Biochemist: The target is Golgi SNAP receptor complex member 1 from Pentapetalae, possibly just one domain: MEVSSSWDALRKQARKLEAQLDEQMNSYRKVVSTKVSTKSDTTETDLESGIDQLLKQLQQLNSQMQAWVSSGGSEMVSHTLTRHQEILQDLTQVLWVLNQ

The binder is an antibody Fv, with its heavy chain (HC) and light chain (LC) each numbered sequentially: VH: DVQLQESGPSLVKPSQTLSLTCSVTGDSISGGSWSWIRKFPGNRLEYMGFVESDGKAYYNPSLKSRISITRDTSKNQYYLDLNSVTTEDTATYYCANYDLDYWGQGTLVTVSA VL: DIVLTQSPATLSVTPGNSVSLSCRASQSVGIQLHWYQQKSHESPRLLIKYGRYSASGIPSRFSGSGSGTDFTLSINSVETEDFGMYFCQQEADDIFTFGGGTKLEIK

Modelled complex:
Amino acid sequence: MEVSSSWDALRKQARKLEAQLDEQMNSYRKVVSTKVSTKSDTTETDLESGIDQLLKQLQQLNSQMQAWVSSGGSEMVSHTLTRHQEILQDLTQVLWVLNQ
Amino acid sequence: DVQLQESGPSLVKPSQTLSLTCSVTGDSISGGSWSWIRKFPGNRLEYMGFVESDGKAYYNPSLKSRISITRDTSKNQYYLDLNSVTTEDTATYYCANYDLDYWGQGTLVTVSA
Amino acid sequence: DIVLTQSPATLSVTPGNSVSLSCRASQSVGIQLHWYQQKSHESPRLLIKYGRYSASGIPSRFSGSGSGTDFTLSINSVETEDFGMYFCQQEADDIFTFGGGTKLEIK
Repeated sequence: MEVSSSWDALRKQARKLEAQLDEQMNSYRKVVSTKVSTKSDTTETDLESGIDQLLKQLQQLNSQMQAWVSSGGSEMVSHTLTRHQEILQDLTQVLWVLNQ
Repeated sequence: DVQLQESGPSLVKPSQTLSLTCSVTGDSISGGSWSWIRKFPGNRLEYMGFVESDGKAYYNPSLKSRISITRDTSKNQYYLDLNSVTTEDTATYYCANYDLDYWGQGTLVTVSA
Repeated sequence: DIVLTQSPATLSVTPGNSVSLSCRASQSVGIQLHWYQQKSHESPRLLIKYGRYSASGIPSRFSGSGSGTDFTLSINSVETEDFGMYFCQQEADDIFTFGGGTKLEIK
């Protein structure tokens, strides 16, 4: 048993990070859409860096949830993991699009 | 094949306790969280609460003084107790997993004198 | 409590036409909103998770959009089997809430 946290604890942490990312992504989108200056804006760079760090944390958490599922998870927890993986994939793509 | 099925009385008198059982087959309840939901006449859904993998339960504040959700992992069942019922508690009661993508068939409970 | 307001309460449509159902949250739920279909004498069926992801086995004519407070369920080319109740549900709080529902009926 390589997993140290319960499934419920891991999932609650994932939901918290996802909510933080949604909030930060909305702020970033607003800054990018109203910008008339160059990319040297410190506010834009700080938001992007913060979002990237939260995405790395969410990735690590999804990996822990995957390990939990692989070590003896059930059909229903596997299904829930897929929902969280889809959210991570979406948030990563949104950041990529906004950086173009 | 995860399946959930509600069981219990279909008729309960006012002031009594409504007690329902959800039997889960095809998966263990010990690793997840499990919910009770009810649908009133008129198609209004109300989330009643859930019980976590460690046995701790969380309740809709509107029901908090009257509701208890418990489980017995050895029977792979979890339970709803709703105290001091009135005719306003007449509803179809559903059990479901926490993510609400697996539901029981529902059981109509009528509260009538 | 997060209140979900669905509109319209009833939507009459001729099969083959497309419709949109609205769900509005009293405060932001981010992407933590799901859509359910419930036909007479059946249990609710998950259609759309996290505002836009189709559940397993859901026909492609169902799609979702929105985030924050405003969400839309779209049904392109409504079929006779689609008539029934539609509910939105939020999971931003641990105690979930449902919208009041939209009844989709034949015109």

Where does it sit?

Structural biologist: On a mostly helical surface. HC lies near target D8, R11, K12 and M76, while LC faces target R15, R83, I87 and D90. Every structure and binding effect here is computed, not measured.

Biochemist: LC Y50 rests against target R83 and I87. Would LC Y50->F be predicted to bind better or worse than the starting design?

Structural biologist: Neither; about the same. Phenylalanine keeps both contacts, so the hydroxyl seems dispensable. The starting design remains the current lead.

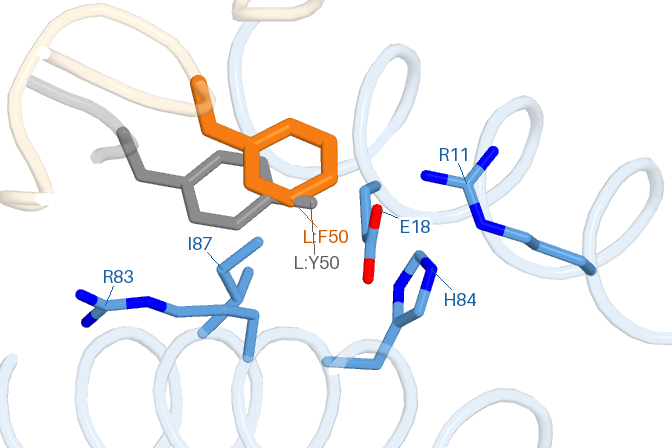
LC Y50->F near target R83 and I87, with the old side chain gray, the new one orange and target residues blue. Here and below, any dashes link polar atoms that lie close in one sampled model; the description keeps to bonds found in a majority of the models.

Biochemist: LC E91 makes a salt bridge and a backbone hydrogen bond to target R15. Is LC E91->V bad news for predicted binding?

Structural biologist: No, neither good nor bad. The backbone bond survives without the salt bridge, suggesting this charge adds little.

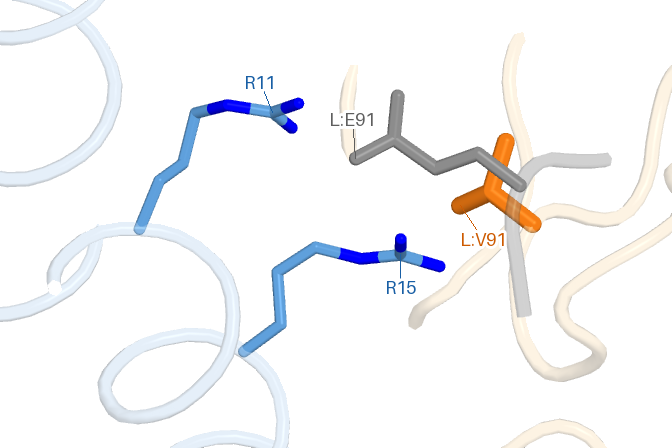
LC E91->V beside target R11 and R15.

Biochemist: HC D99, in CDR-H3, pairs with target R11 and hydrogen-bonds to T80. Rate HC D99->T: helps, hurts, or neutral?

Structural biologist: It hurts predicted binding. The variant cannot be placed reliably, but losing an acid in this arginine-rich area is a plausible cause.

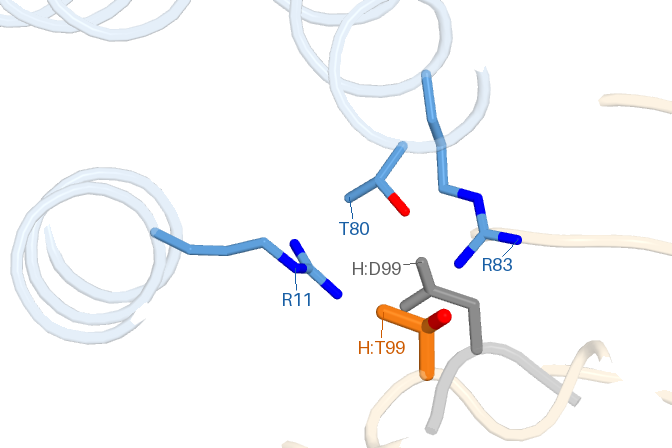
HC D99->T near target R11, T80 and R83.

Biochemist: LC R52 forms a salt bridge with target D90, as LC E91 does with R15. Is LC R52->Y plus LC E91->R expected to outperform the current lead?

Structural biologist: No, it underperforms badly, and its placement is uncertain. Losing the D90 pairing or putting arginine against R15 could be responsible; the mutations are not separated.

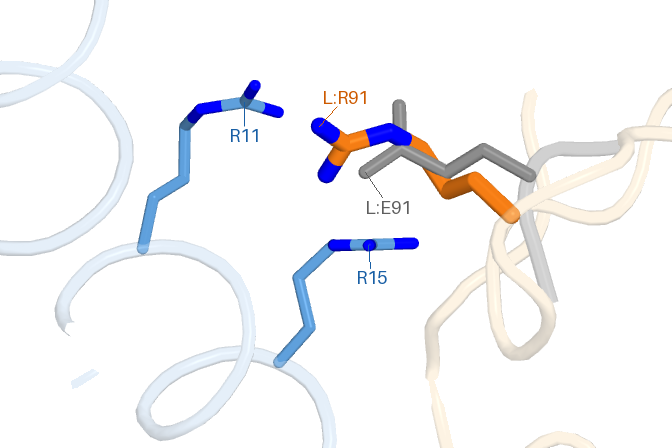
LC E91->R beside target R11 and R15.

Biochemist: HC Y102 leans on target M76. Would HC Y102->S be expected to bind better or worse?

Structural biologist: Worse, with no dependable binding geometry. Serine is probably too small and polar to cover the methionine as the ring does.

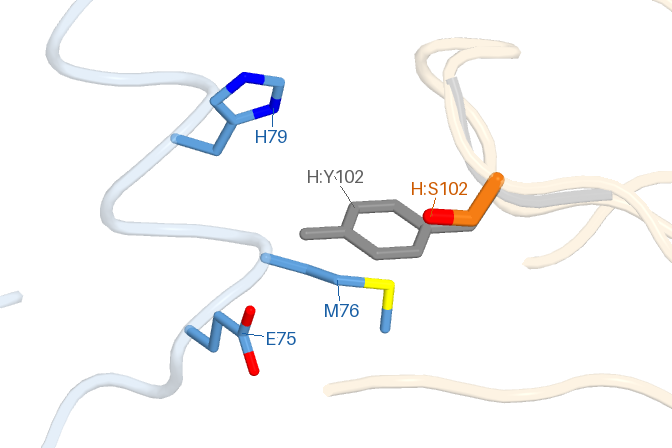
HC Y102->S, overlaid on the earlier design's pose, near target E75, M76 and H79.

Biochemist: LC Y53 lies against target E86 and D90, hydrogen-bonding to D90. Is LC Y53->N bad news in the model?

Structural biologist: No, it makes little difference. Asparagine keeps the hydrogen bond but not the packing. Elsewhere, HC D27 gains bonds to the target backbone and LC E91 loses its salt bridge, so the changes may offset one another.

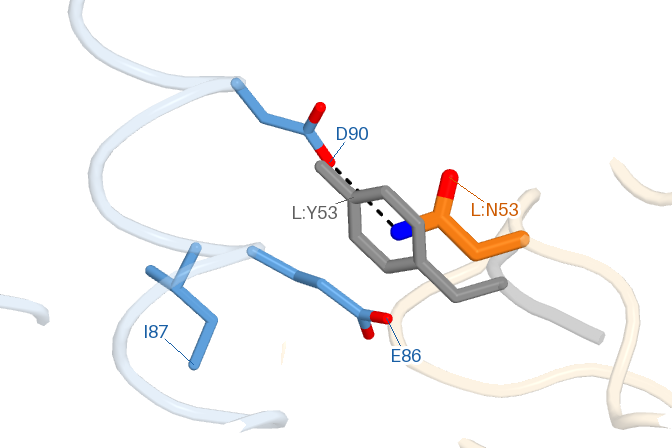
LC Y53->N near target E86, I87 and D90.

Biochemist: HC D27 hydrogen-bonds to target S74 and touches M76, while LC H34 has no consistent target contact. Rate HC D27->I with LC H34->W: helps, hurts, or neutral?

Structural biologist: The pair hurts predicted binding severely, leaving no trustworthy pose. Isoleucine cannot make that side-chain bond, and tryptophan might crowd the HC–LC junction, but neither can be singled out.

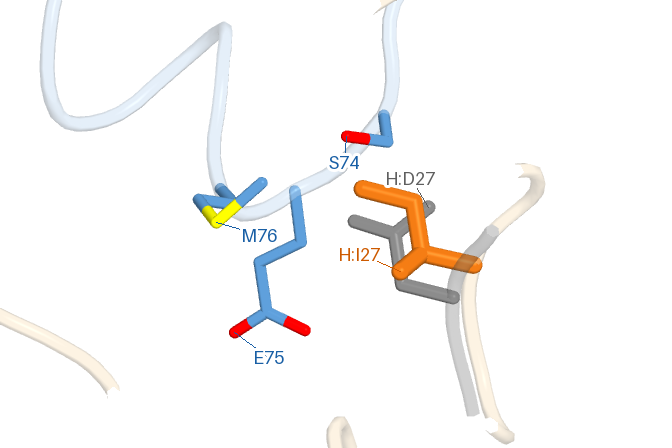
HC D27->I near target S74, E75 and M76.

Biochemist: LC A92 only grazes target R15. Does LC A92->G outperform the current lead in the prediction?

Structural biologist: No, they perform alike, although the pose shifts. Glycine also just brushes R15, so the methyl group probably contributes little.

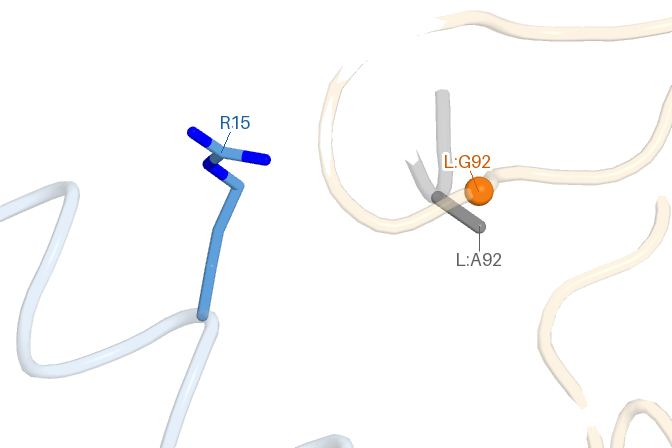
LC A92->G beside target R15.

Biochemist: HC D99 engages target R11 and T80, and LC G30 hardly reaches target D22. Would HC D99->E with LC G30->S be predicted to bind better or worse?

Structural biologist: Better, and this becomes the current lead. Glutamate keeps the T80 hydrogen bond and lies against T80 and R83, though the R11 salt bridge goes. Serine touches target A19 and hydrogen-bonds to D22, which LC I31 now meets too. The broader contact may explain the gain, but neither mutation earns the credit alone.

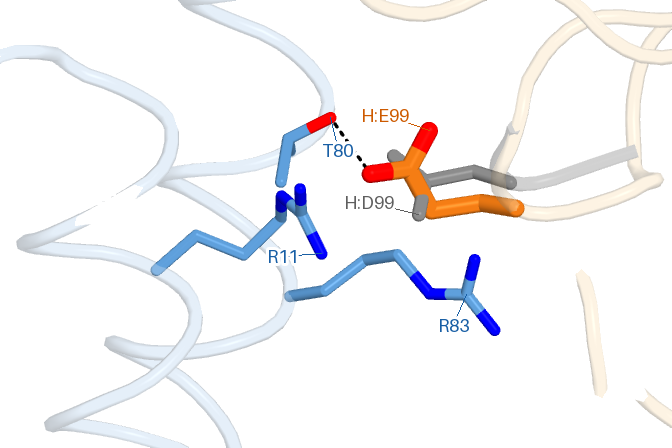
HC D99->E near target R11, T80 and R83.

Biochemist: In this lead, LC D94 forms a salt bridge with target R15. Is LC D94->N bad news for expected binding?

Structural biologist: Yes, it's bad news. Asparagine holds no lasting contact, and LC Q32 loses its bond to the R15 backbone, although HC E99 picks up R11. Since the shape hardly changes, the charge is probably what matters.

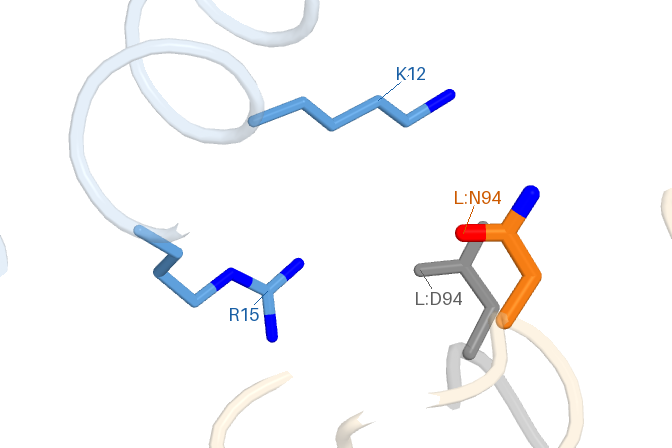
LC D94->N near target K12 and R15.

Biochemist: Rate LC D94->F, replacing that same R15 partner: helps, hurts, or neutral?

Structural biologist: It hurts greatly in the prediction, and the pose becomes unreliable. Phenylalanine likewise removes the charge, and its bulk may add to the cost.

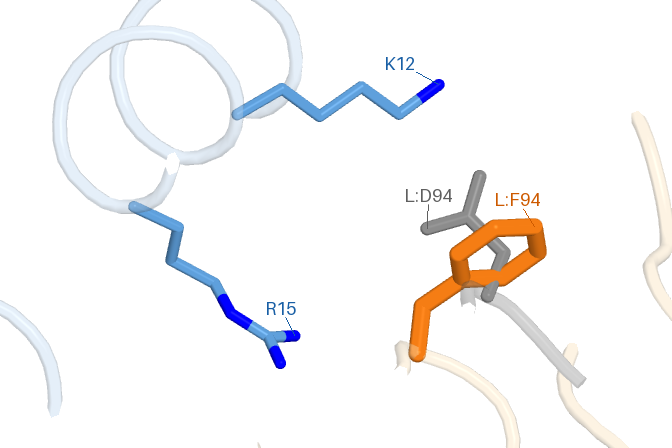
LC D94->F near target K12 and R15.

Biochemist: LC K49, a framework residue, pairs with target E86 but presses against the like-charged R83. Is LC K49->E expected to outperform the current lead?

Structural biologist: Yes, it outperforms, and takes over as lead. Glutamate forms a salt bridge with R83, and turning repulsion into attraction likely outweighs losing E86. Nearby, LC Y53 reaches R83 and HC E99 trades its T80 bond for a salt bridge with R11.

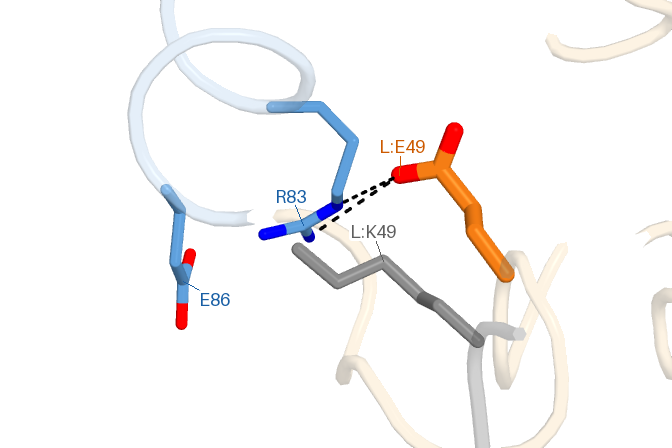
LC K49->E beside target R83 and E86.

Biochemist: HC G32, in CDR-H1, makes only glancing contact with target D8. Would HC G32->I be predicted to bind better or worse?

Structural biologist: Better, so it is carried forward. Isoleucine nestles against target W7, S74, M76 and V77, apparently filling a largely hydrophobic spot that glycine leaves empty.

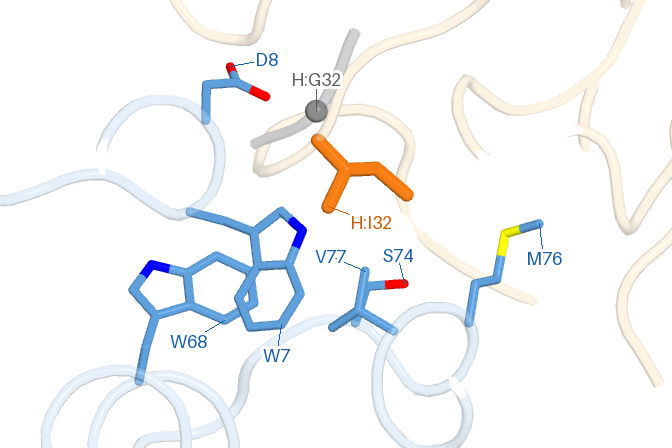
HC G32->I among target W7, S74, M76 and V77.

Biochemist: LC Y53 now lies along target R83, I87 and D90, still bonded to D90, and LC E91 holds R15 by backbone and side chain. Is LC Y53->R with LC E91->D bad news in the model?

Structural biologist: Yes, very bad news. Arginine forms salt bridges with target D22 and D90, and aspartate keeps the R15 salt bridge without the backbone bond. But the pose shifts, and HC Y98 loses target R11 and R15. That rearrangement may cost more than the new pairs provide; either mutation could drive it.

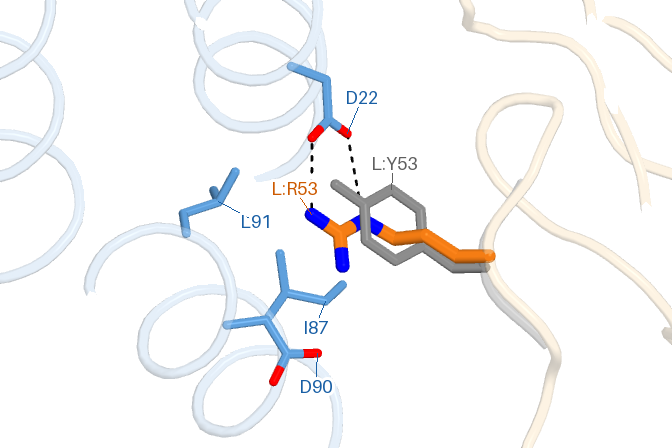
LC Y53->R near target D22, I87 and D90, with the old binder overlaid on the new pose.

Biochemist: LC Q32 touches target R15 and hydrogen-bonds to its backbone. Rate LC Q32->M: helps, hurts, or neutral?

Structural biologist: Neutral, as predicted binding goes, so glutamine stays. Methionine lies against R15 and E18, perhaps making up for the lost bond.

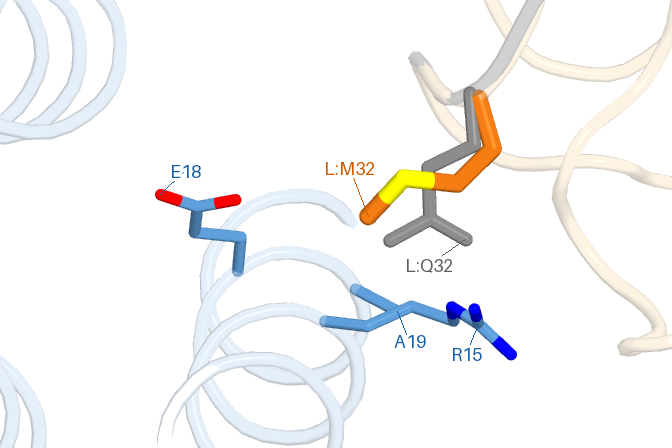
LC Q32->M near target R15, E18 and A19.

Biochemist: Which design comes out best overall?

Structural biologist: The one carrying HC G32->I, HC D99->E, LC G30->S and LC K49->E. It is predicted to bind far better than the start, with a confidently modelled interface: VH: DVQLQESGPSLVKPSQTLSLTCSVTGDSISGISWSWIRKFPGNRLEYMGFVESDGKAYYNPSLKSRISITRDTSKNQYYLDLNSVTTEDTATYYCANYELDYWGQGTLVTVSA VL: DIVLTQSPATLSVTPGNSVSLSCRASQSVSIQLHWYQQKSHESPRLLIEYGRYSASGIPSRFSGSGSGTDFTLSINSVETEDFGMYFCQQEADDIFTFGGGTKLEIK

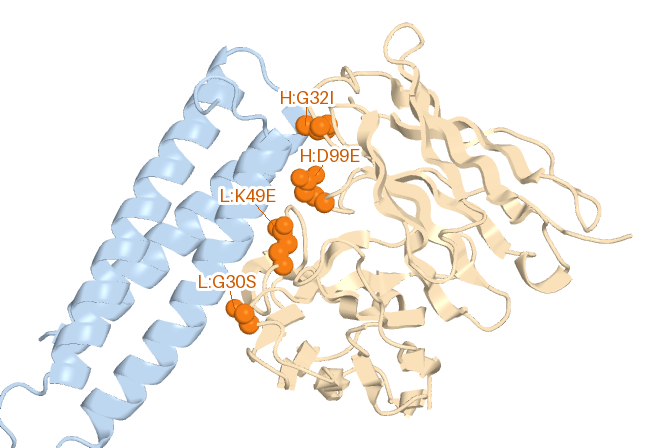
The final complex, with the target pale blue, the binder pale orange and side chains that differ from the start as orange spheres.

Biochemist: So what does this target want from a binder?

Structural biologist: The predictions favor hydrophobic cover around target M76, with isoleucine at HC 32 and an aromatic ring at HC 102. They favor acids facing the target's arginines: LC 49 at R83, LC 94 at R15, and HC 99 near R11, although that last residue only touches T80 in the final model. Serine at LC 30 reaches target D22, with its benefit seen only alongside HC D99->E.

The final model also relies on contacts never varied alone: HC S33 and S53 with target D8, HC D27 with S74, HC Y98 with R11 and R15, and LC R52 with D90. LC 32, 50, 53, 91 and 92 each tolerate a single mutation, though both paired variants involving LC 91 fare much worse.

The predictions argue against neutralizing LC 94 or HC 99, putting a small polar residue at HC 102, leaving a positive charge against target R83, or chasing new salt bridges at the expense of the existing pose.